Scientist: A tryptophan on a loop stands out in this site on the target, a DUF4325 domain-containing protein from Fodinibius. The binder is a nanobody, numbered sequentially rather than by an antibody scheme.

The target sequence is: MSIFDKHINLRKEFDVSALNNRATAKKLVKRITSSWVNTVVLDFSDIEFASRSFLDELNSHLPHIDKEVKKTNMNASVKEMDELVQQPKDQFDSTFTKTESELLTF

The starting nanobody is: QVQLQESGGGLVQAGGSLRLSCTVSGRTLITDLNGWFRQAAGKGREFVAAMAWSVGRTYHTDSVKGRFTISKDSAKNTMYLQMNSLKPEDTAVYYCAHMKFDADSPPLDLVENWGQGTQVTVSS

Predicted structure:
Amino acid sequence: MSIFDKHINLRKEFDVSALNNRATAKKLVKRITSSWVNTVVLDFSDIEFASRSFLDELNSHLPHIDKEVKKTNMNASVKEMDELVQQPKDQFDSTFTKTESELLTF
Amino acid sequence: QVQLQESGGGLVQAGGSLRLSCTVSGRTLITDLNGWFRQAAGKGREFVAAMAWSVGRTYHTDSVKGRFTISKDSAKNTMYLQMNSLKPEDTAVYYCAHMKFDADSPPLDLVENWGQGTQVTVSS
């Protein structure tokens, strides 16, 4: 972790343990884009849950941000949901469903 | 005390190129940045680019990204700003600066020492 990066601790930034909605993701994107530095580390320490809608909104913006954005300290369920929302739709085959993915994301 | 001296300013036509130099003397810390700011007539100083000297990481404001390149020659303690594809709106006094790093503060608030400035004028 470089001392020349911006660090955003999500638990402290939003004073929550659950990241529930697109509005929170939009606020986070604004916080990322307002920085003058070019690498931003998102620290998910003590975040117990991140909704599909939060992660989908966040990830929809990231390719358009001209910065390196790193996600760190995700718990297993948050990381699994983050990976799920980044899968292209046409790569799902008929045997994978949202229900199966959700059962794995505790 | 860190001391900074700019050179390389001048008059250039739009679309042209210019390279500014900043010689840095005095003690610097591994965590220090050196950077370039500019001030157009009637406006405040604005951040242009910076470099973390120890690791060579660079930062640019959006309006110069792709056109300006910051670099260094450590043997000469000199930082450069290569300015390509110059536009009339790039006309300003350019200052080199010695800065501390803080990702949560505006770059202007991080400057500890300024150079004297060098005029860059881009004619249309």

Colleague: That tryptophan is W36, and the nanobody starts out covering both it and the target's F4. Every structure and binding change here comes from a computer model's assessment of the interface, not from measurement.

Scientist: In the binder's CDR3, L110 rests against target W36. What does L110->F do to binding?

Colleague: Predicted binding becomes far weaker, and no reliable bound arrangement emerges. The space beside W36 may suit a branched side chain better than a rigid ring.

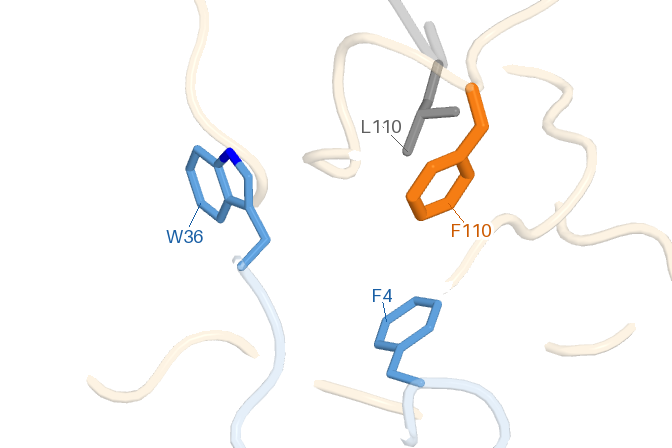
L110->F near target F4 and W36, with the old side chain gray, the new one orange and target residues blue. Each close-up shows one of several predicted models, with close polar atoms joined by dashes; a bond that most other predictions lack is treated as absent in the text.

Scientist: The binder's A52, in CDR2, touches target F4. Does A52->L improve, impair or maintain binding?

Colleague: It is predicted to impair it severely, leaving the nanobody without a convincing placement. Alanine probably lets F4 come close, where leucine would crowd it.

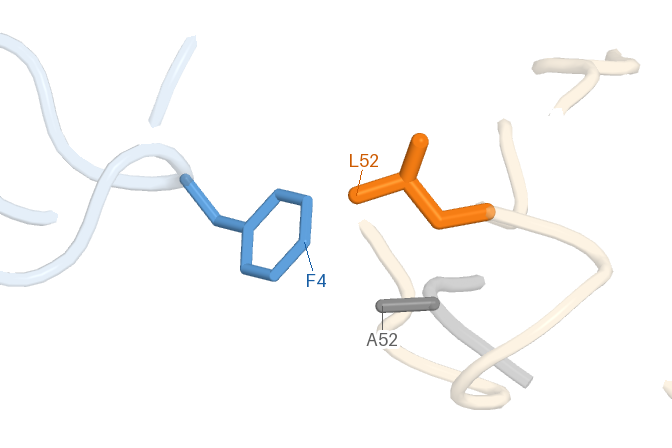
A52->L beside target F4.

Scientist: A103 in CDR3 meets target K6 and V37. Is the A103->F design worse than the running best?

Colleague: Yes, its predicted binding is weaker. The complex is too uncertain to read contacts from, though the ring may be too bulky here.

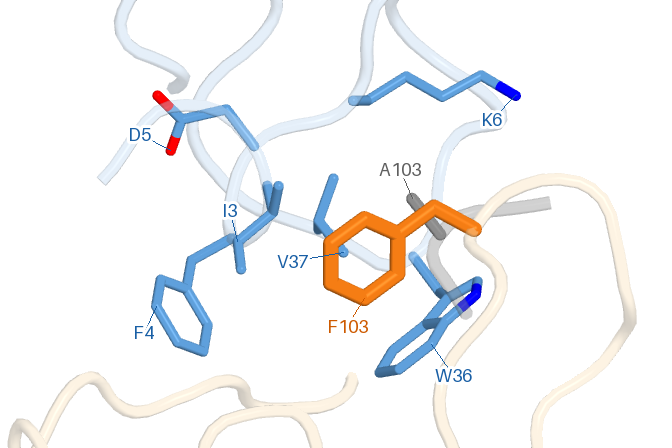
A103->F with target residues including K6, W36 and V37.

Scientist: R57 in CDR2 lies against target F4 and forms a salt bridge with target D5. Would R57->W hurt the binder's grip?

Colleague: No, the modelled grip improves, and this becomes the running best. W57 gives up the salt bridge but reaches both F4 and W36, and binder M99 also meets W36. Binder Y59 loses its hydrogen bond to F4's backbone, while binder F101 and A103 let go of target I3 and V37 respectively. A broad ring spanning both target aromatics plausibly outweighs those losses.

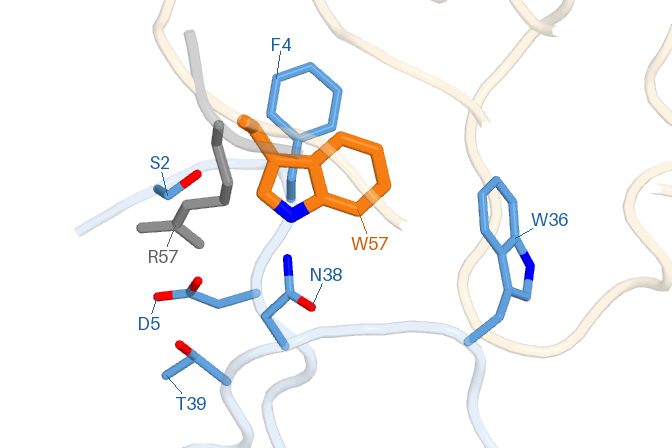
R57->W with target residues including F4, D5 and W36.

Scientist: F101 in CDR3 sits against target F4, W36 and V37. Does F101->E disrupt association?

Colleague: Yes, predicted association suffers badly, with no dependable complex. The replacement removes a ring and puts a charge among nonpolar groups, which is probably costly.

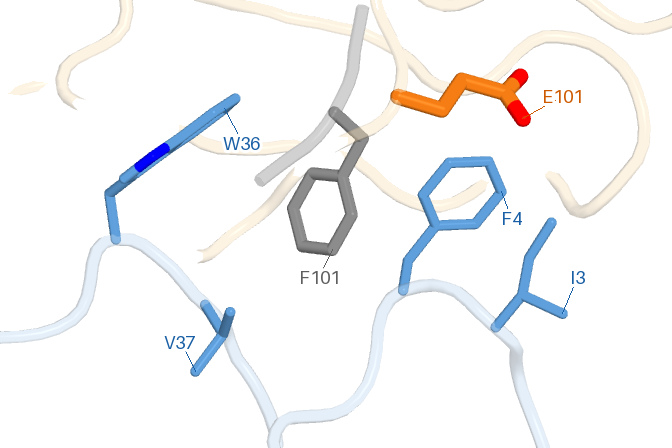
F101->E laid onto the earlier design's pose, with target I3, F4, W36 and V37.

Scientist: I30 in CDR1 only grazes target F4. What follows from I30->D?

Colleague: Computed binding is essentially unchanged, so I30 stays. Aspartate also just brushes F4, and binder L110 registers against W36, as it does in the starting design. The position seems peripheral enough to tolerate charge.

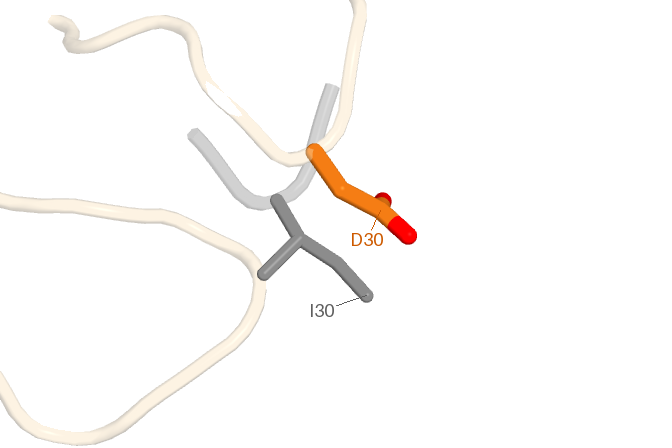
I30->D, with no target residue near enough to draw.

Scientist: V55 in CDR2 leans on target F4. What is your estimate for V55->T?

Colleague: It is expected to impair binding. Threonine hardly reaches F4, and binder L33 and M99 lose W36. Binder W57 gains target V37, while Y59 gains target N38 and a hydrogen bond to W36's backbone. Trading a methyl for a hydroxyl may shift the fit in this background.

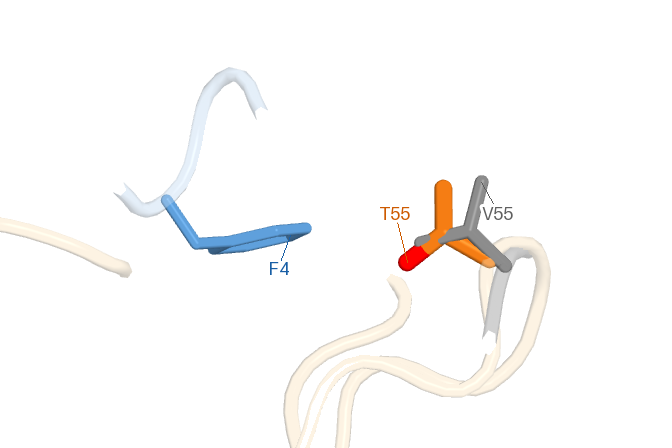
V55->T beside target F4, with the old binder laid onto the new pose.

Scientist: L29 in CDR1 has no consistent contact with the target. Does L29->D bind worse than the running best?

Colleague: No, it is predicted to be equivalent, and L29 stays. The aspartate finds no lasting partner either, which probably explains the tolerance. Binder L110 again registers against W36.

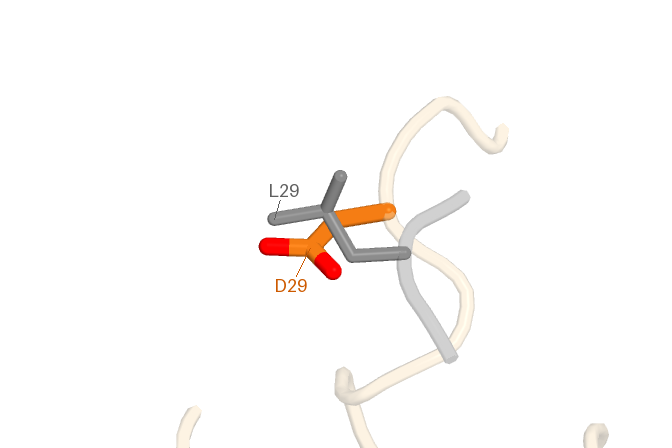
L29->D, with no target residue within drawing range.

Scientist: Binder I30 skims target F4, T31 in CDR1 touches target I3, and F101 covers F4, W36 and V37. Would I30->V + T31->I + F101->L loosen the grip?

Colleague: Yes, the modelled grip is far weaker, with no trustworthy placement. Losing the F101 ring is a plausible cause, but the three replacements cannot be separated here.

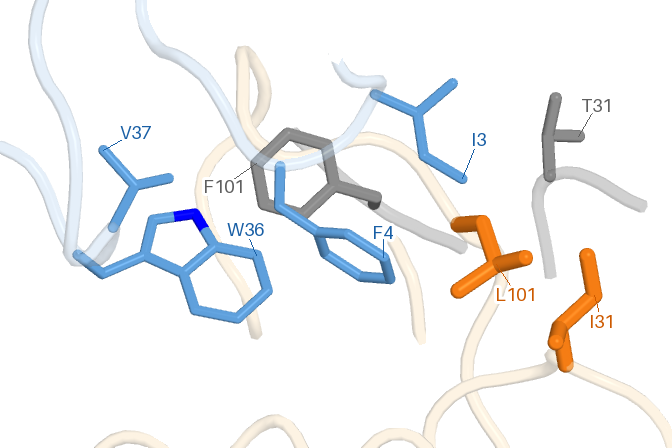
F101->L + T31->I with target I3, F4, W36 and V37.

Scientist: Binder V55 contacts target F4, while P106 and D109 in CDR3 have no regular target partner. Does V55->T + P106->E + D109->E disrupt association?

Colleague: No, predicted association improves, and all three join W57 in the running best. T55 only grazes F4, and neither glutamate holds a target contact, so the contacts don't explain it. Since V55->T alone does worse, the benefit presumably involves one or both glutamates, perhaps through loop shape or charge.

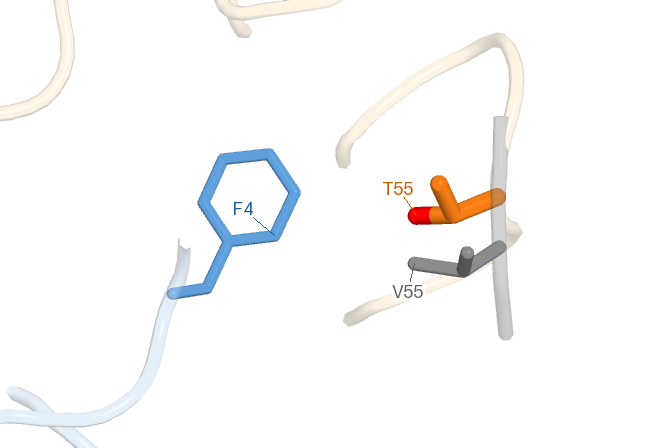
V55->T beside target F4.

Scientist: L33 in CDR1 touches target F4 and W36, binder F101 touches those and V37, and binder A103 meets target K6. What comes of L33->V + F101->L + A103->L?

Colleague: Predicted binding becomes weaker. V33 scarcely reaches W36, and L101 holds only target I3 and F4. L103 takes up F4, W36 and V37, with a backbone hydrogen bond to K6. Binder A50 gains W36, T55 gains F4, and binder K65 bonds to target D66's backbone. Apparently these additions don't make up for the original packing, though no single replacement can be blamed.

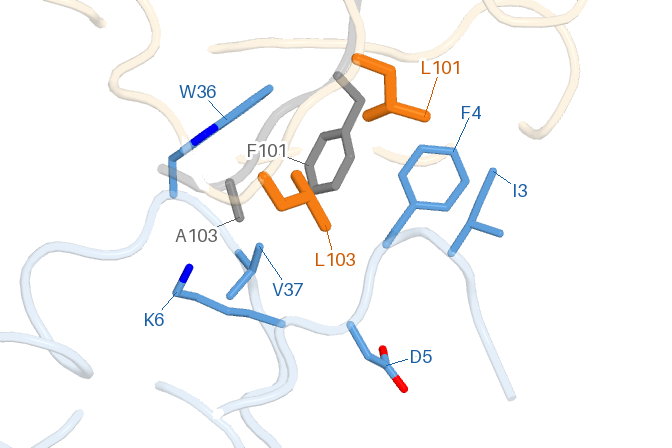
A103->L + F101->L with target residues including F4, K6, W36 and V37.

Scientist: With binder F101 still against target F4, W36 and V37, how would you expect F101->I to fare?

Colleague: It is predicted to impair binding greatly, and no credible complex forms. Isoleucine is nonpolar too, so the position seems to need phenylalanine's flat shape and reach as well.

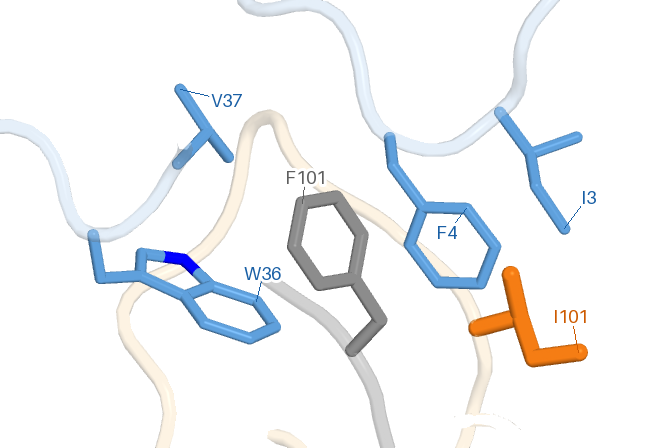
F101->I with target I3, F4, W36 and V37.

Scientist: In CDR2, T55 brushes target F4 and Y59 lies on target W36 and V37; P107 in CDR3 also meets W36. Is T55->V + Y59->V + P107->L worse than the running best?

Colleague: Yes, computed binding is weaker. V55 regains F4 and L107 keeps W36, but V59 holds only W36. Although binder W57 picks up V37, binder F47 and M99 lose W36, and binder D104 loses its salt bridge to target R31. Together the replacements may loosen the enclosure around W36.

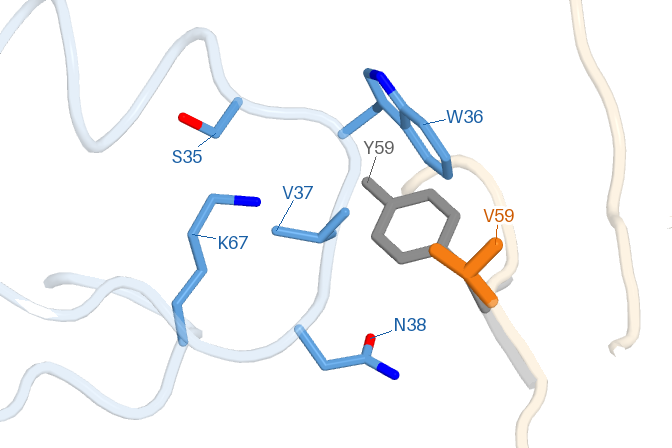
Y59->V with target residues including W36, V37 and N38.

Scientist: Would Y59->L alone, at that binder position over target W36 and V37, hurt the grip?

Colleague: Yes, it is expected to weaken binding. L59 keeps both partners and adds target N38. Binder A50 gains W36, W57 gains V37, and A103 makes a backbone hydrogen bond to target S35. However, binder T58 loses its backbone bond to N38, and M99 loses W36. Tyrosine's flat ring may seat this target loop better.

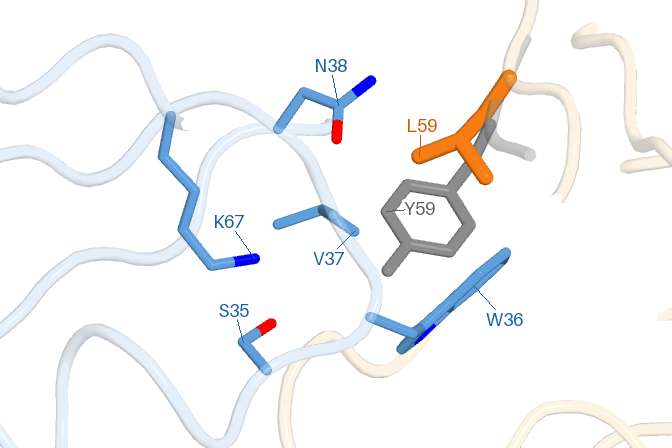
Y59->L with target S35, W36, V37, N38 and K67.

Scientist: D102 in CDR3 makes a backbone hydrogen bond to target W36. Does D102->N disrupt association?

Colleague: No, predicted association strengthens, so N102 enters the running best. It only skims W36, while binder T55 settles onto F4 and D104 loses its bridge to target R31. Those contacts offer no clear explanation, though shedding a charge near a nonpolar patch may help.

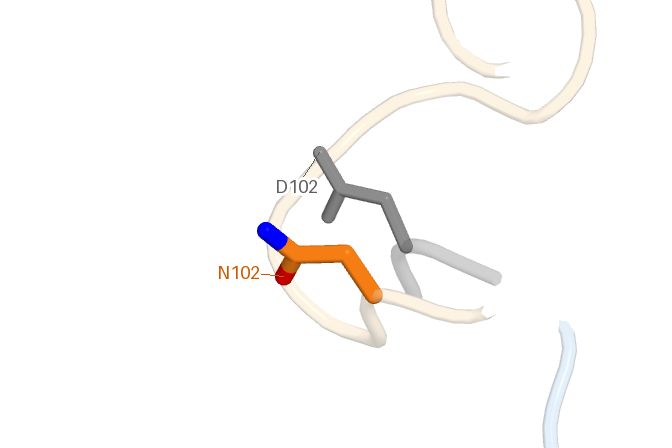
D102->N, with no target residue close enough to show.

Scientist: Binder Y59 still rests on target W36 and V37. What effect does Y59->W have?

Colleague: Modelled binding becomes much weaker. W59 touches F4 as well as W36 and V37, but binder T55 loses F4, and W57 and M99 lose W36. The larger ring probably displaces its neighbours.

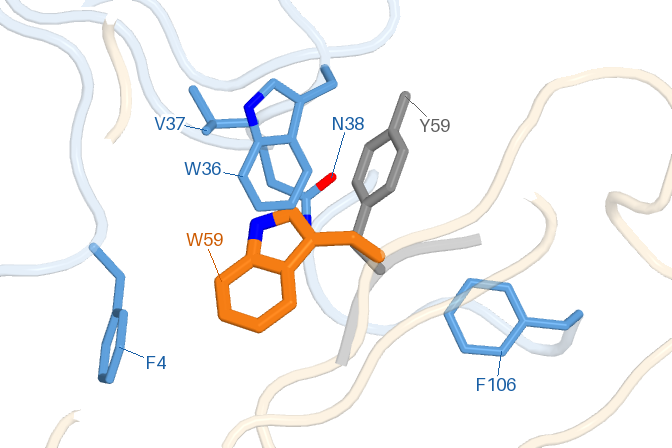
Y59->W with target residues including F4, W36 and V37, the old binder laid onto the new pose.

Scientist: Binder L33 contacts target F4 and W36, binder D104 pairs with target K6, and binder P107 touches W36. Is L33->F + D104->Q + P107->V worse than the running best?

Colleague: Yes, it is predicted to be far worse, with no well-defined complex. Crowding at position 33, a lost charge pair or a more flexible CDR3 could each contribute.

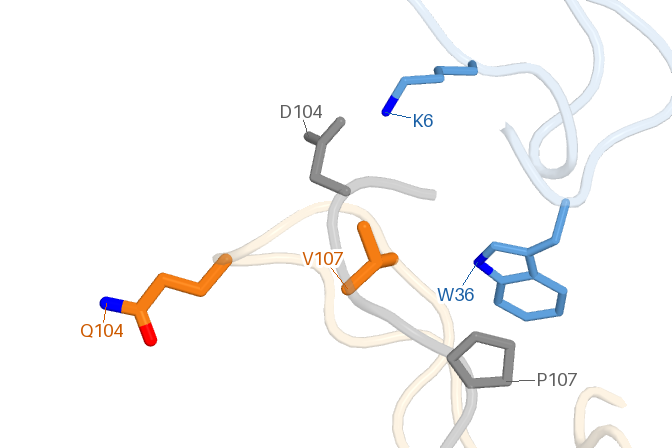
P107->V + D104->Q laid onto the earlier design's pose, with target K6 and W36.

Scientist: Would L33->Y by itself, where the binder's leucine meets target F4 and W36, hurt the grip?

Colleague: Yes, predicted binding falls sharply. Y33 keeps only F4, and binder F101 loses V37. That comes despite binder A50 reaching W36 and new hydrogen bonds from binder Y59 to target K67 and binder K65 to target D66's backbone. Tyrosine probably fits poorly against the two target rings.

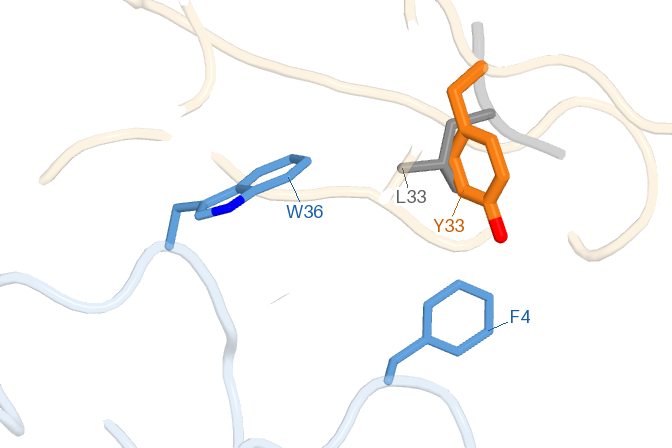
L33->Y with target F4 and W36.

Scientist: Which design comes out best overall?

Colleague: The one carrying V55->T + R57->W + D102->N + P106->E + D109->E. Its predicted binding is far better than the starting design's, with moderate confidence in the modelled interface.

Its sequence is: QVQLQESGGGLVQAGGSLRLSCTVSGRTLITDLNGWFRQAAGKGREFVAAMAWSTGWTYHTDSVKGRFTISKDSAKNTMYLQMNSLKPEDTAVYYCAHMKFNADSEPLELVENWGQGTQVTVSS

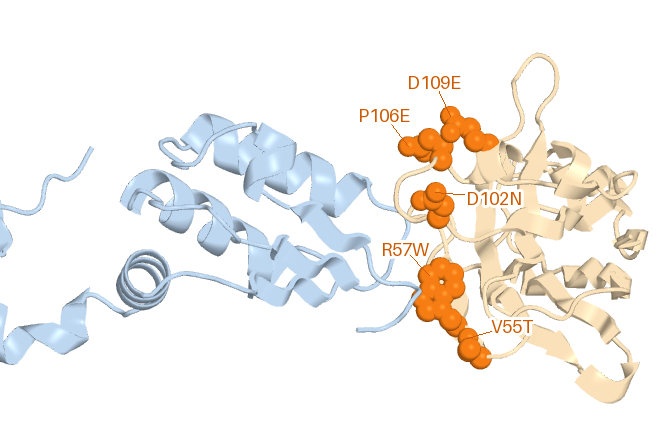
The whole final complex, with the target pale blue, the binder pale orange and side chains that differ from the start as orange spheres.

Scientist: So what does this target want from a binder?

Colleague: The predictions favor a closely fitted nonpolar surface around target F4 and W36. On the binder, that means tryptophan at 57, phenylalanine at 101 and leucine at 33, each touching both rings. Small A52 accommodates F4, while F47, Y59, M99, P107 and L110 surround W36. At the edges, binder D104 and K65 form salt bridges with target K6 and D66, and binder T58, A103 and S105 add backbone hydrogen bonds.

They also favor neutral asparagine at binder position 102, and T55 only in company with the glutamate replacements at 106 and 109. Negative charge is tolerated at 29 and 30, without benefit. They argue against extra bulk at 33, 52, 103 and 110, against charged or aliphatic substitutes for F101, and against either shrinking or enlarging Y59.